Designing a minibinder against a thioredoxin domain-containing protein

The target is a thioredoxin domain-containing protein, or possibly one domain of it, from a candidate division NC10 bacterium.

Target sequence: MARLGVYTRATLIGLLLLAGAGAAGAADAPRAIIDPGRTRGPANAPVTILEWSDFQCPFCREAQPVLGRLLAEFPGKVRLVFKDFPLRSHEMAVPAALAARCAGAQGRFWEYHDMLFLAQPAFERDALTAYARRLGLDTARFDDCLDRAVPRDDVAADQREGREAGVRATPTFFVNGRKIEGVVPIEEFRDAIRSALREAGAAPAR

Starting 70-residue minibinder: MEKVLNRKELKELMLEEFQAMPSGETADKLIKFMEKKKMTRKEAIKFLKYFFKHVSDDFDFDNFEFDFDD

A model of the two together, with the target as the first chain:
């Protein structure tokens, strides 16, 4: 506490260097792993919206019509990538995430995803199988995928990617690296998309 | 004597204890309900656990009654 003379000089130099190093080290937008099976919109869209989401989160459900509107308003310009971020306090979030990916293994990720949010929070095992049956999935194959928890490591990888990108809560979005926390007013999403389009050089002709 | 949480403290609780982003229409209604009920931290935690586990699209904040004494 009392070494102010010597510590202050070394600390000031160290703090300036650390502050400079910190500023130089704060930098790159998170690199995203893009799974085509959990992407809607054009694969080569100039704007990517990453959504870290939890199927048991009612705020994530609230986001779905907003995201649907944004995709419709920017045709050909935006892709949406779904990333799992199951919260520990949501007992059924991991089962729901596994079920959606098991449906994805049969080409029906987005249909199952939509059904989960519509049926939230009904995610008991019999319900998850009934949703698969309603979509015409091979339910024996679906149930085997769930029983073995085949996509468990992929769900965990999404969650780890989210933590490394600074995701602390759901829903969290990145619009070409611009972070948006929560279901903010839709105009804020529109502004982020327009800004990203300008940076990508994909802005509409006059 | 337990402190009644204000709006800022309710938002912090949702974020820190539940990792639920406290923005949006549903979050605003939830915070207003807990504010109106003058919930303490313990009461808000109990209610939020119930809400995230049980609440569906049809939740009626205006007519909902919650029993904290279980």
């Amino acid at each position: 506490m009392a070494r102010l003379g010597v510590y202050t000089r070394a600390t000031l130099i160290g703090l300036l260097l650390l502050a400079g190093a910190g500023a130089a080290g704060a930098a790159d937008a998170p690199r995203a792993i893009i799974d085509p099976g959990r992407t809607r919109g054009p694969a080569n869209a100039p704007v990517t919206i990453l959504e870290w989401s939890d199927f048991q989160c009612p705020f994530c459900r609230e986001a779905q019509p907003v995201l649907g509107r944004l995709l419709a308003e920017f045709p050909g310009k935006v892709r949406l990538v779904f990333k799992d971020f199951p919260l520990r306090s949501h007992e059924m979030a991991v089962p729901a995430a596994l079920a959606a990916r098991c449906a994805g293994a049969q080409g029906r990720f987005w249909e199952y995803h939509d059904m989960l949010f519509l049926a939230q929070p009904a995610f008991e095992r019999d319900a998850l199988t009934a949703y698969a049956r309603r979509l015409g999935l091979d339910t024996a194959r679906f149930d085997d995928c769930l029983d073995r928890a085949v996509p468990r490591d992929d769900v965990a990888a999404d969650q780890r990617e989210g933590r490394e990108a600074g995701v602390r809560a759901t829903p969290t979005f990145f619009v070409n690296g611009r972070k948006i926390e929560g279901v903010v007013p839709i105009e804020e999403f529109r502004d982020a998309i327009r800004s990203a389009l300008r940076e990508a050089g994909a802005a509409p002709a006059r | 004597m337990e402190k009644v949480l204000n709006r800022k403290e309710l938002k912090e609780l949702m974020l820190e204890e539940f990792q639920a982003m406290p923005s949006g229409e549903t979050a605003d209604k939830l915070i207003k309900f807990m504010e109106k009920k003058k919930m303490t931290r313990k009461e808000a935690i109990k209610f939020l656990k119930y809400f995230f586990k049980h609440v569906s699209d049809d939740f009626d904040f205006d007519n909902f009654e919650f029993d904290f004494d279980d």

The site includes a target helix bearing Pro58, Phe59, Arg61 and Glu62, flanked by target loops around Leu87 to Glu91 and Arg168 to Pro171, and by the target's strand-and-loop stretch from Glu181 to Val184. All structures and binding effects described here are computed, not measured.

Each candidate is built from the current lead, initially the starting design, and compared with it. Residues belong to the binder unless identified as the target's.

1. What happens with A27T and F51Y? The candidate is predicted to bind worse. In the current lead, Ala27 in helix 2 rests against target Phe59, and Phe51 in helix 3 against target Pro58. Both mutations add a hydroxyl and some bulk, which may suit these nonpolar contacts poorly, but no reliable bound model emerges to confirm this.

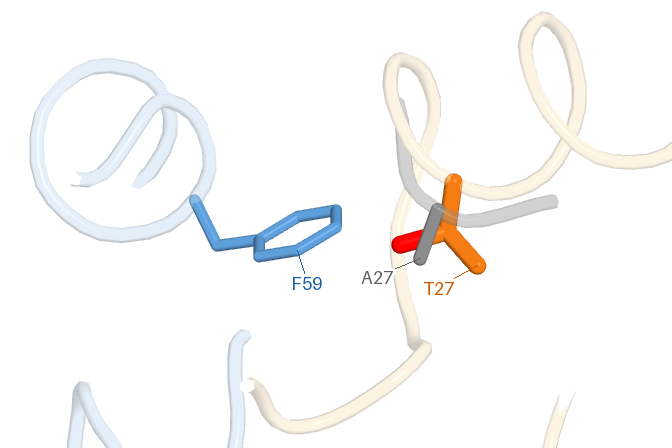
A27T near target Phe59, with the old side chain gray, the new one orange and target residues blue. Dashes in these pictures mark polar contacts in a single prediction; the text goes by what most predictions agree on, which may be fewer bonds.

2. How does the binder respond to M21A, S23E and L48Y? Predicted affinity increases, and this becomes the current lead. Loop residue 21 gives up packing on target Ala169 and Gly182 but still touches target Glu181 and keeps its backbone hydrogen bond with target Thr170. Glu23 trades serine's hydrogen bond to the target Glu181 backbone for packing on target Gly182 and Val184, so the longer side chain may cover what methionine vacates. Residue 48 makes no steady contact before or after.

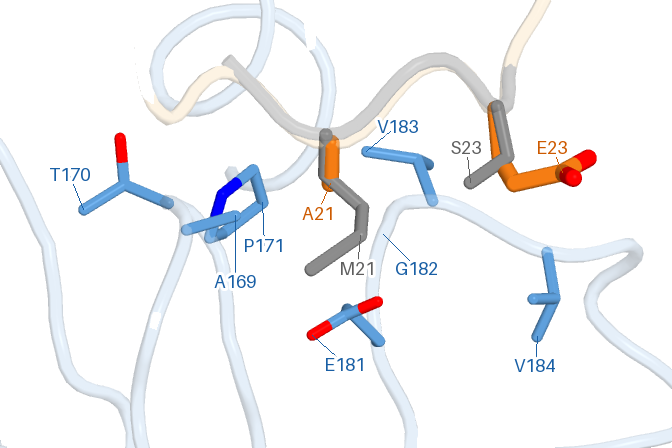
M21A and S23E beside target Ala169 to Pro171 and Glu181 to Val184.

3. What do E25Y, S56D and D57Q do together? They bring a predicted loss. Tyr25 removes a negative charge near target Glu62, and loop residue 56 remains peripheral. Gln57 replaces a salt bridge to target Arg61 with a hydrogen bond to the target Leu118 backbone, while Glu23 slips off target Gly182. No single change clearly explains the result.

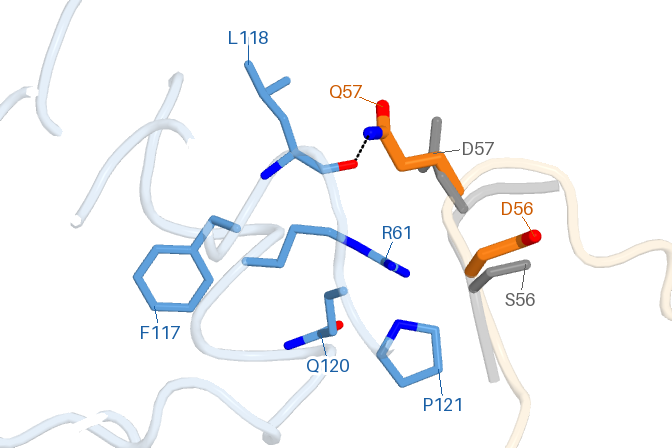
D57Q and S56D near target Arg61, Leu118, Gln120 and Pro121.

4. How do L15N, E23F, T26M and D57W fare? Predicted affinity decreases sharply, and the binder finds no dependable placement. The mutations replace the side chains that pack on target Arg168 (Leu15), cover target Gly182 and Val184 (Glu23), hydrogen-bond to target Glu62 (Thr26) and pair with target Arg61 (Asp57). The added bulk may crowd the interface.

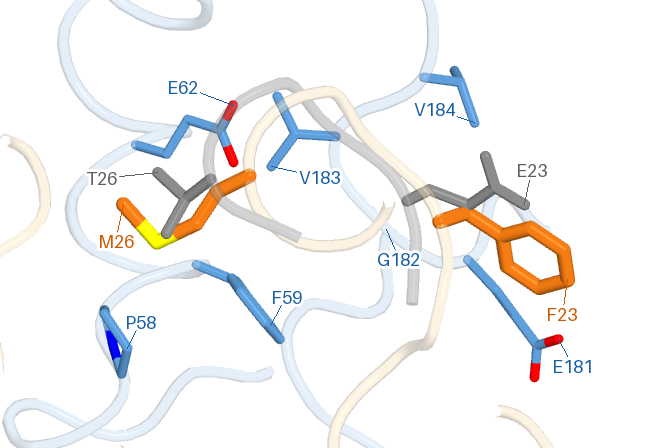
T26M and E23F with target Phe59, Glu62 and Glu181 to Val184.

5. What follows from M14G, L15I, F51Y and H54N? The candidate is predicted to bind much worse, with no trustworthy bound structure. Met14, Leu15 and Phe51 previously pack on target Phe59, Arg168 and Pro58, respectively, while His54 only grazes the target. Glycine removes a hydrophobic side chain and may also destabilize helix 1.

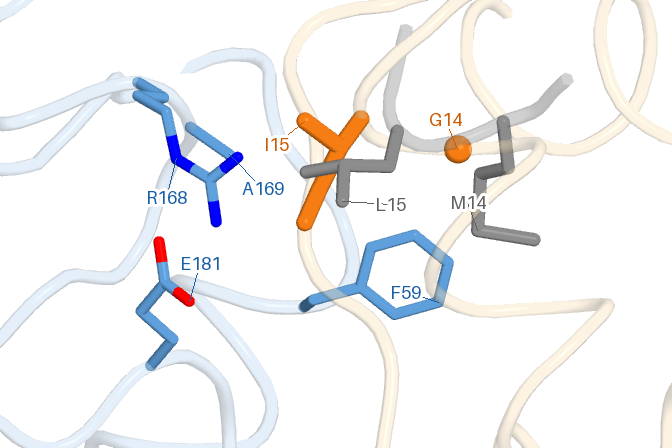
L15I and M14G near target Phe59, Arg168 and Ala169.

6. What is the effect of L15E, E23R and A27G? The result is a large predicted loss. Glu15 hardly reaches target Arg168 despite their opposite charges. Arg23 moves from target Gly182 and Val184 to target Glu181, packing on it and hydrogen-bonding to its backbone. Gly27 lacks the methyl group that touched target Phe59. New contacts from Pro22 and Phe52 apparently cannot offset the lost packing.

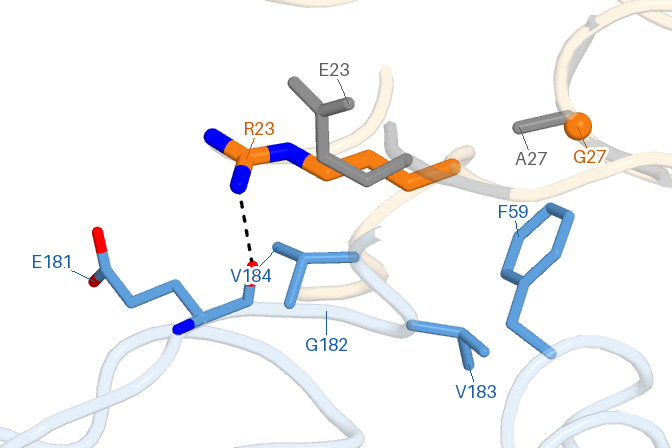
E23R and A27G with target Phe59 and Glu181 to Val184.

7. How do M14Q, F18L and L30I affect binding? Predicted affinity falls steeply, and the binder's position becomes uncertain. Glutamine puts a polar amide where methionine meets target Phe59. Phe18 and Leu30 scarcely touch the target in the current lead, so any effect of replacing them may act through the binder's own fold.

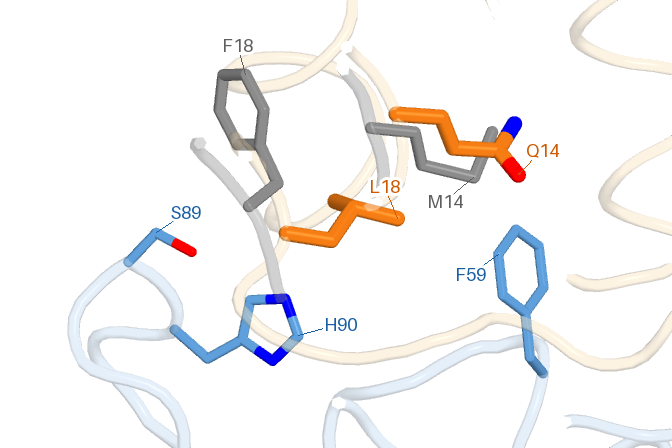
F18L and M14Q, overlaid on the earlier design's pose, near target Phe59, Ser89 and His90.

8. What comes of A21F, E23G and T26L? This candidate is predicted to bind far worse and yields no convincing complex. Phenylalanine adds a rigid ring where Ala21 bonds to the target Thr170 backbone. Glycine removes the side chain covering target Gly182 and Val184, and leucine enlarges residue 26 beside target Phe59. Crowding and a looser loop are both possible causes.

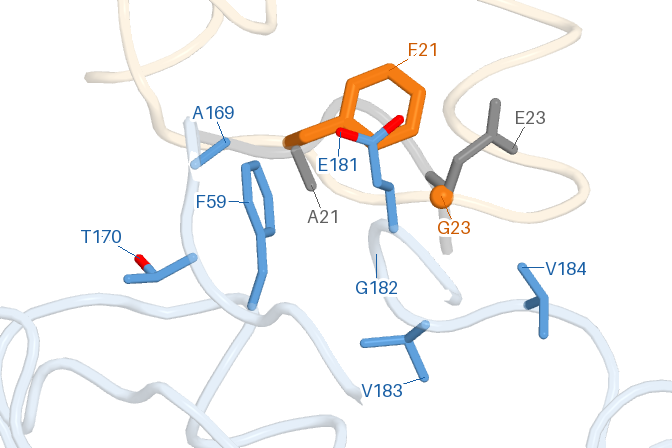
A21F and E23G beside target Thr170 and Glu181 to Val184.

9. What happens when A20V is paired with E25K? A predicted gain makes this the current lead. Valine offers target Phe59 a larger nonpolar surface from the loop. Lys25 keeps the backbone hydrogen bond to target Glu62 and removes the like-charge pairing, though no salt bridge appears. Helix 3 also adjusts: Tyr48 now packs on target Phe59 and hydrogen-bonds to target His90, while Phe52 leaves target Phe59 and meets target Gln56.

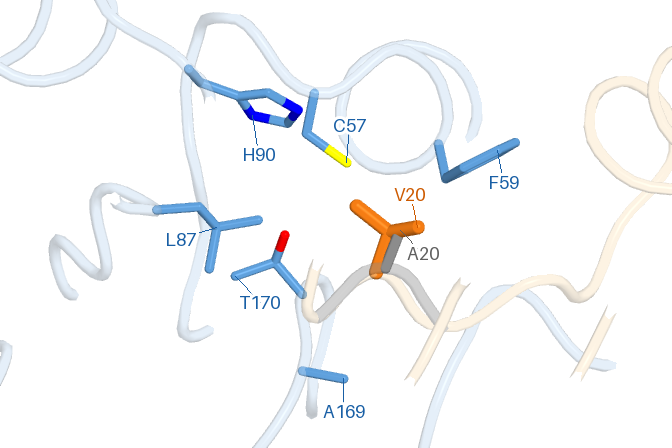
A20V with target Cys57, Phe59, Leu87 and Thr170.

10. What do L15Y, Q19N, F52V and D57S produce? The candidate is predicted to bind better and becomes the current lead. Leu15 had only brushed the target, whereas tyrosine packs on target Arg168, Ala169 and Glu181 and hydrogen-bonds to the last. Asn19 retains its contacts and adds a hydrogen bond to the target Arg168 backbone. Val52 still packs on target Pro58 and His90, and its backbone now bonds to target Gln56. These additions seem to outweigh losing the salt bridge to target Arg61 and Tyr48's packing on target Phe59.

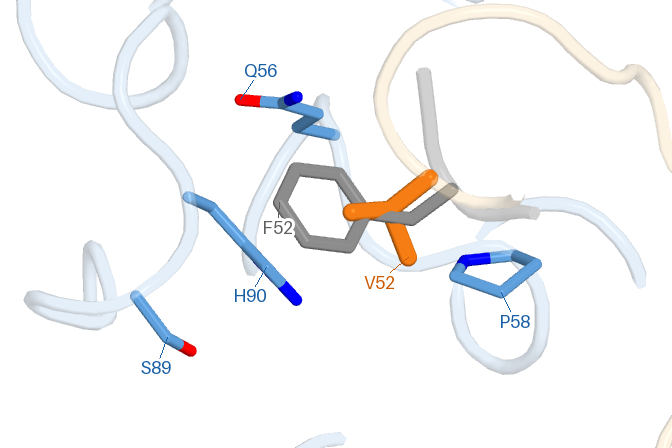
F52V among target Gln56, Pro58, Ser89 and His90.

11. How do T26A and S57D compare with the current lead? Predicted affinity is about the same, so neither is kept. Ala26 loses the side-chain hydrogen bond to target Glu62 but retains the backbone one and still packs on target Phe59. Asp57 touches target Arg61 without restoring the salt bridge.

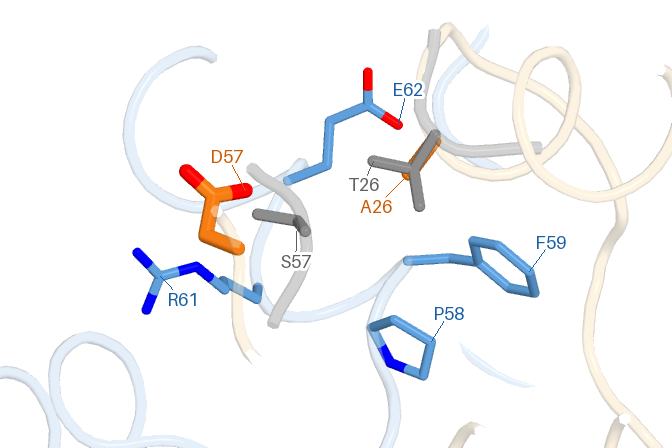
T26A and S57D near target Pro58, Phe59, Arg61 and Glu62.

12. What results from T26R and Y48L? Predicted affinity decreases greatly. Arg26 keeps the backbone bond to target Glu62 and the packing on target Phe59, but forms no salt bridge. Leu48 cannot hydrogen-bond to target His90, and Val52 loses its packing on target Pro58. Arginine's bulk, the missing tyrosine or both could be responsible.

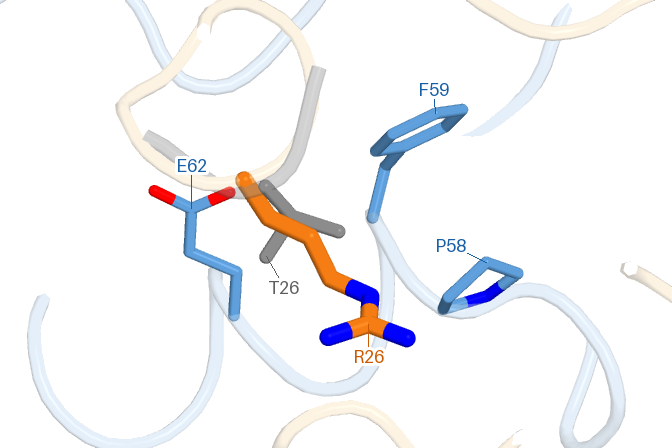
T26R beside target Pro58, Phe59 and Glu62.

13. What about T26A with V55G? Predicted binding is essentially unchanged, and the current lead stays. Ala26 again keeps its contact with target Phe59 and its backbone bond to target Glu62, suggesting that threonine's hydroxyl is dispensable. Loop residue 55 only skims target Pro121, whether valine or glycine.

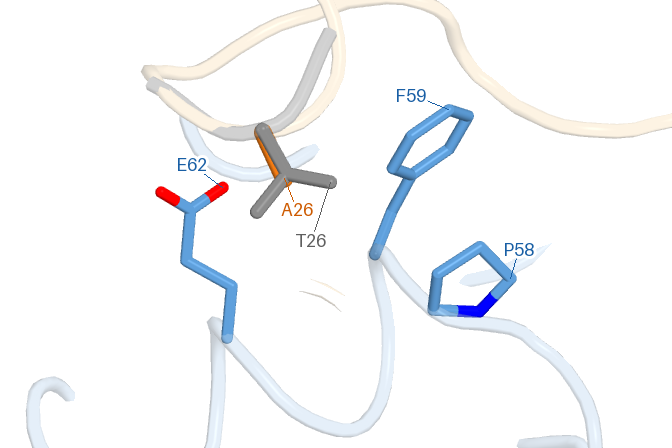
T26A with target Pro58, Phe59 and Glu62.

14. How does the binder fare with F18R, E23N and K25I? It suffers a large predicted loss, with no credible docked arrangement. Arginine puts a charge in place of an aromatic ring that may support helix 1. Asparagine shortens the side chain lying on target Gly182 and Val183, and isoleucine removes the positive charge near target Glu62. Their effects cannot be separated.

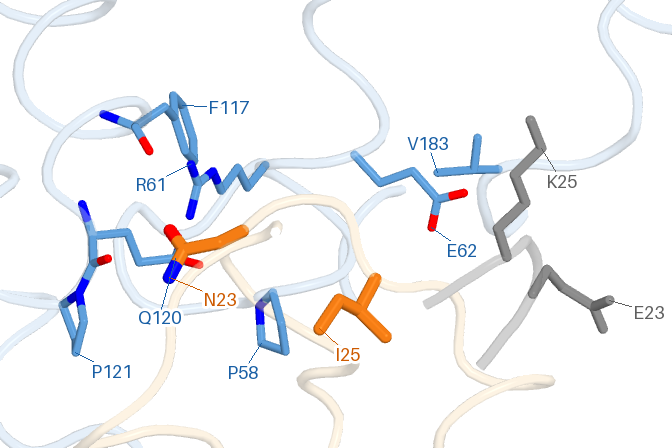
E23N and K25I, overlaid on the earlier design's pose, near target Arg61, Glu62 and Val183.

15. What do A21V, G24N, A27G and F51H do? The candidate is predicted to bind much worse, and its placement is unresolved. Residues 21 and 24 grow larger in the loop that pairs with target Thr170, possibly distorting it. Gly27 removes the methyl facing target Phe59, and histidine brings a more polar ring to the position that covers target Pro58.

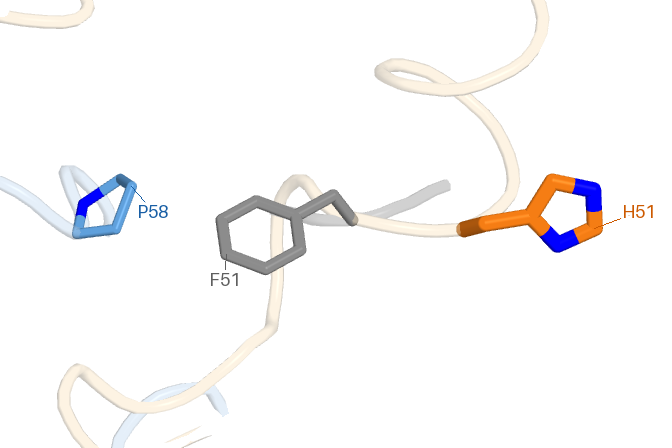
F51H, overlaid on the earlier design's pose, beside target Pro58.

16. What is the outcome of A27Q and K53R? Predicted affinity decreases. Gln27 still packs on target Phe59, but Met14 no longer does, perhaps displaced by the longer side chain, and the loop contacts of Ala21 and Glu23 shift. Residue 53 in helix 3 stays at the margin, near target Glu91 and Pro121.

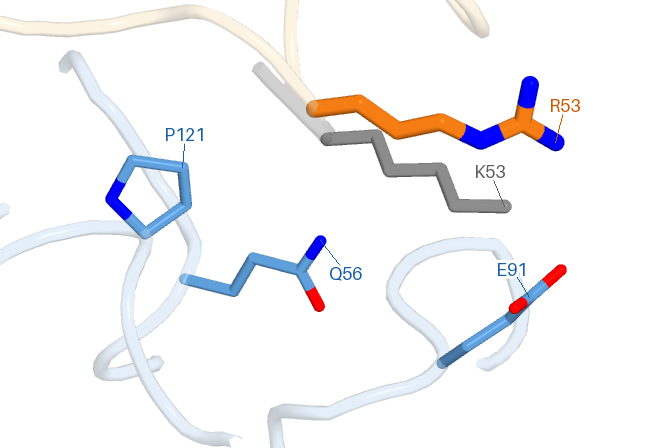
K53R near target Gln56, Glu91 and Pro121.

The best design is candidate 10, carrying L15Y, Q19N, A20V, M21A, S23E, E25K, L48Y, F52V and D57S. It is predicted to bind far better than the start, with a confidently modelled interface.

Final sequence: MEKVLNRKELKELMYEEFNVAPEGKTADKLIKFMEKKKMTRKEAIKFYKYFVKHVSSDFDFDNFEFDFDD

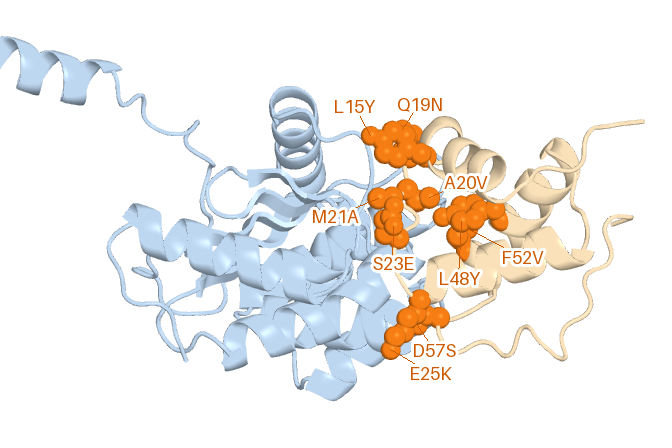
The whole final complex, with the target pale blue, the binder pale orange and side chains that differ from the start as orange spheres.

Because mutations come in groups, preferences at individual positions are inferences. The predictions favor close, largely nonpolar packing on the target helix: Met14, Val20, Thr26 and Ala27 around target Phe59, with Phe51 and Val52 on target Pro58. They also favor backbone hydrogen bonds from Asn19 and a small Ala21 to target Thr170, and a long Glu23 across target Gly182 and Val183. Tyrosine suits positions 15 and 48, where it can hydrogen-bond to target Glu181 and His90. Near target Glu62, the favored arrangement is backbone bonding from Lys25 and a small residue 26, either threonine or alanine. A salt bridge to target Arg61 appears optional.

The predictions argue against bulk at position 26, against enlarging Ala21 or Ala27, against glycine at 14, 23 or 27, and against more polar replacements for Met14 or Phe51.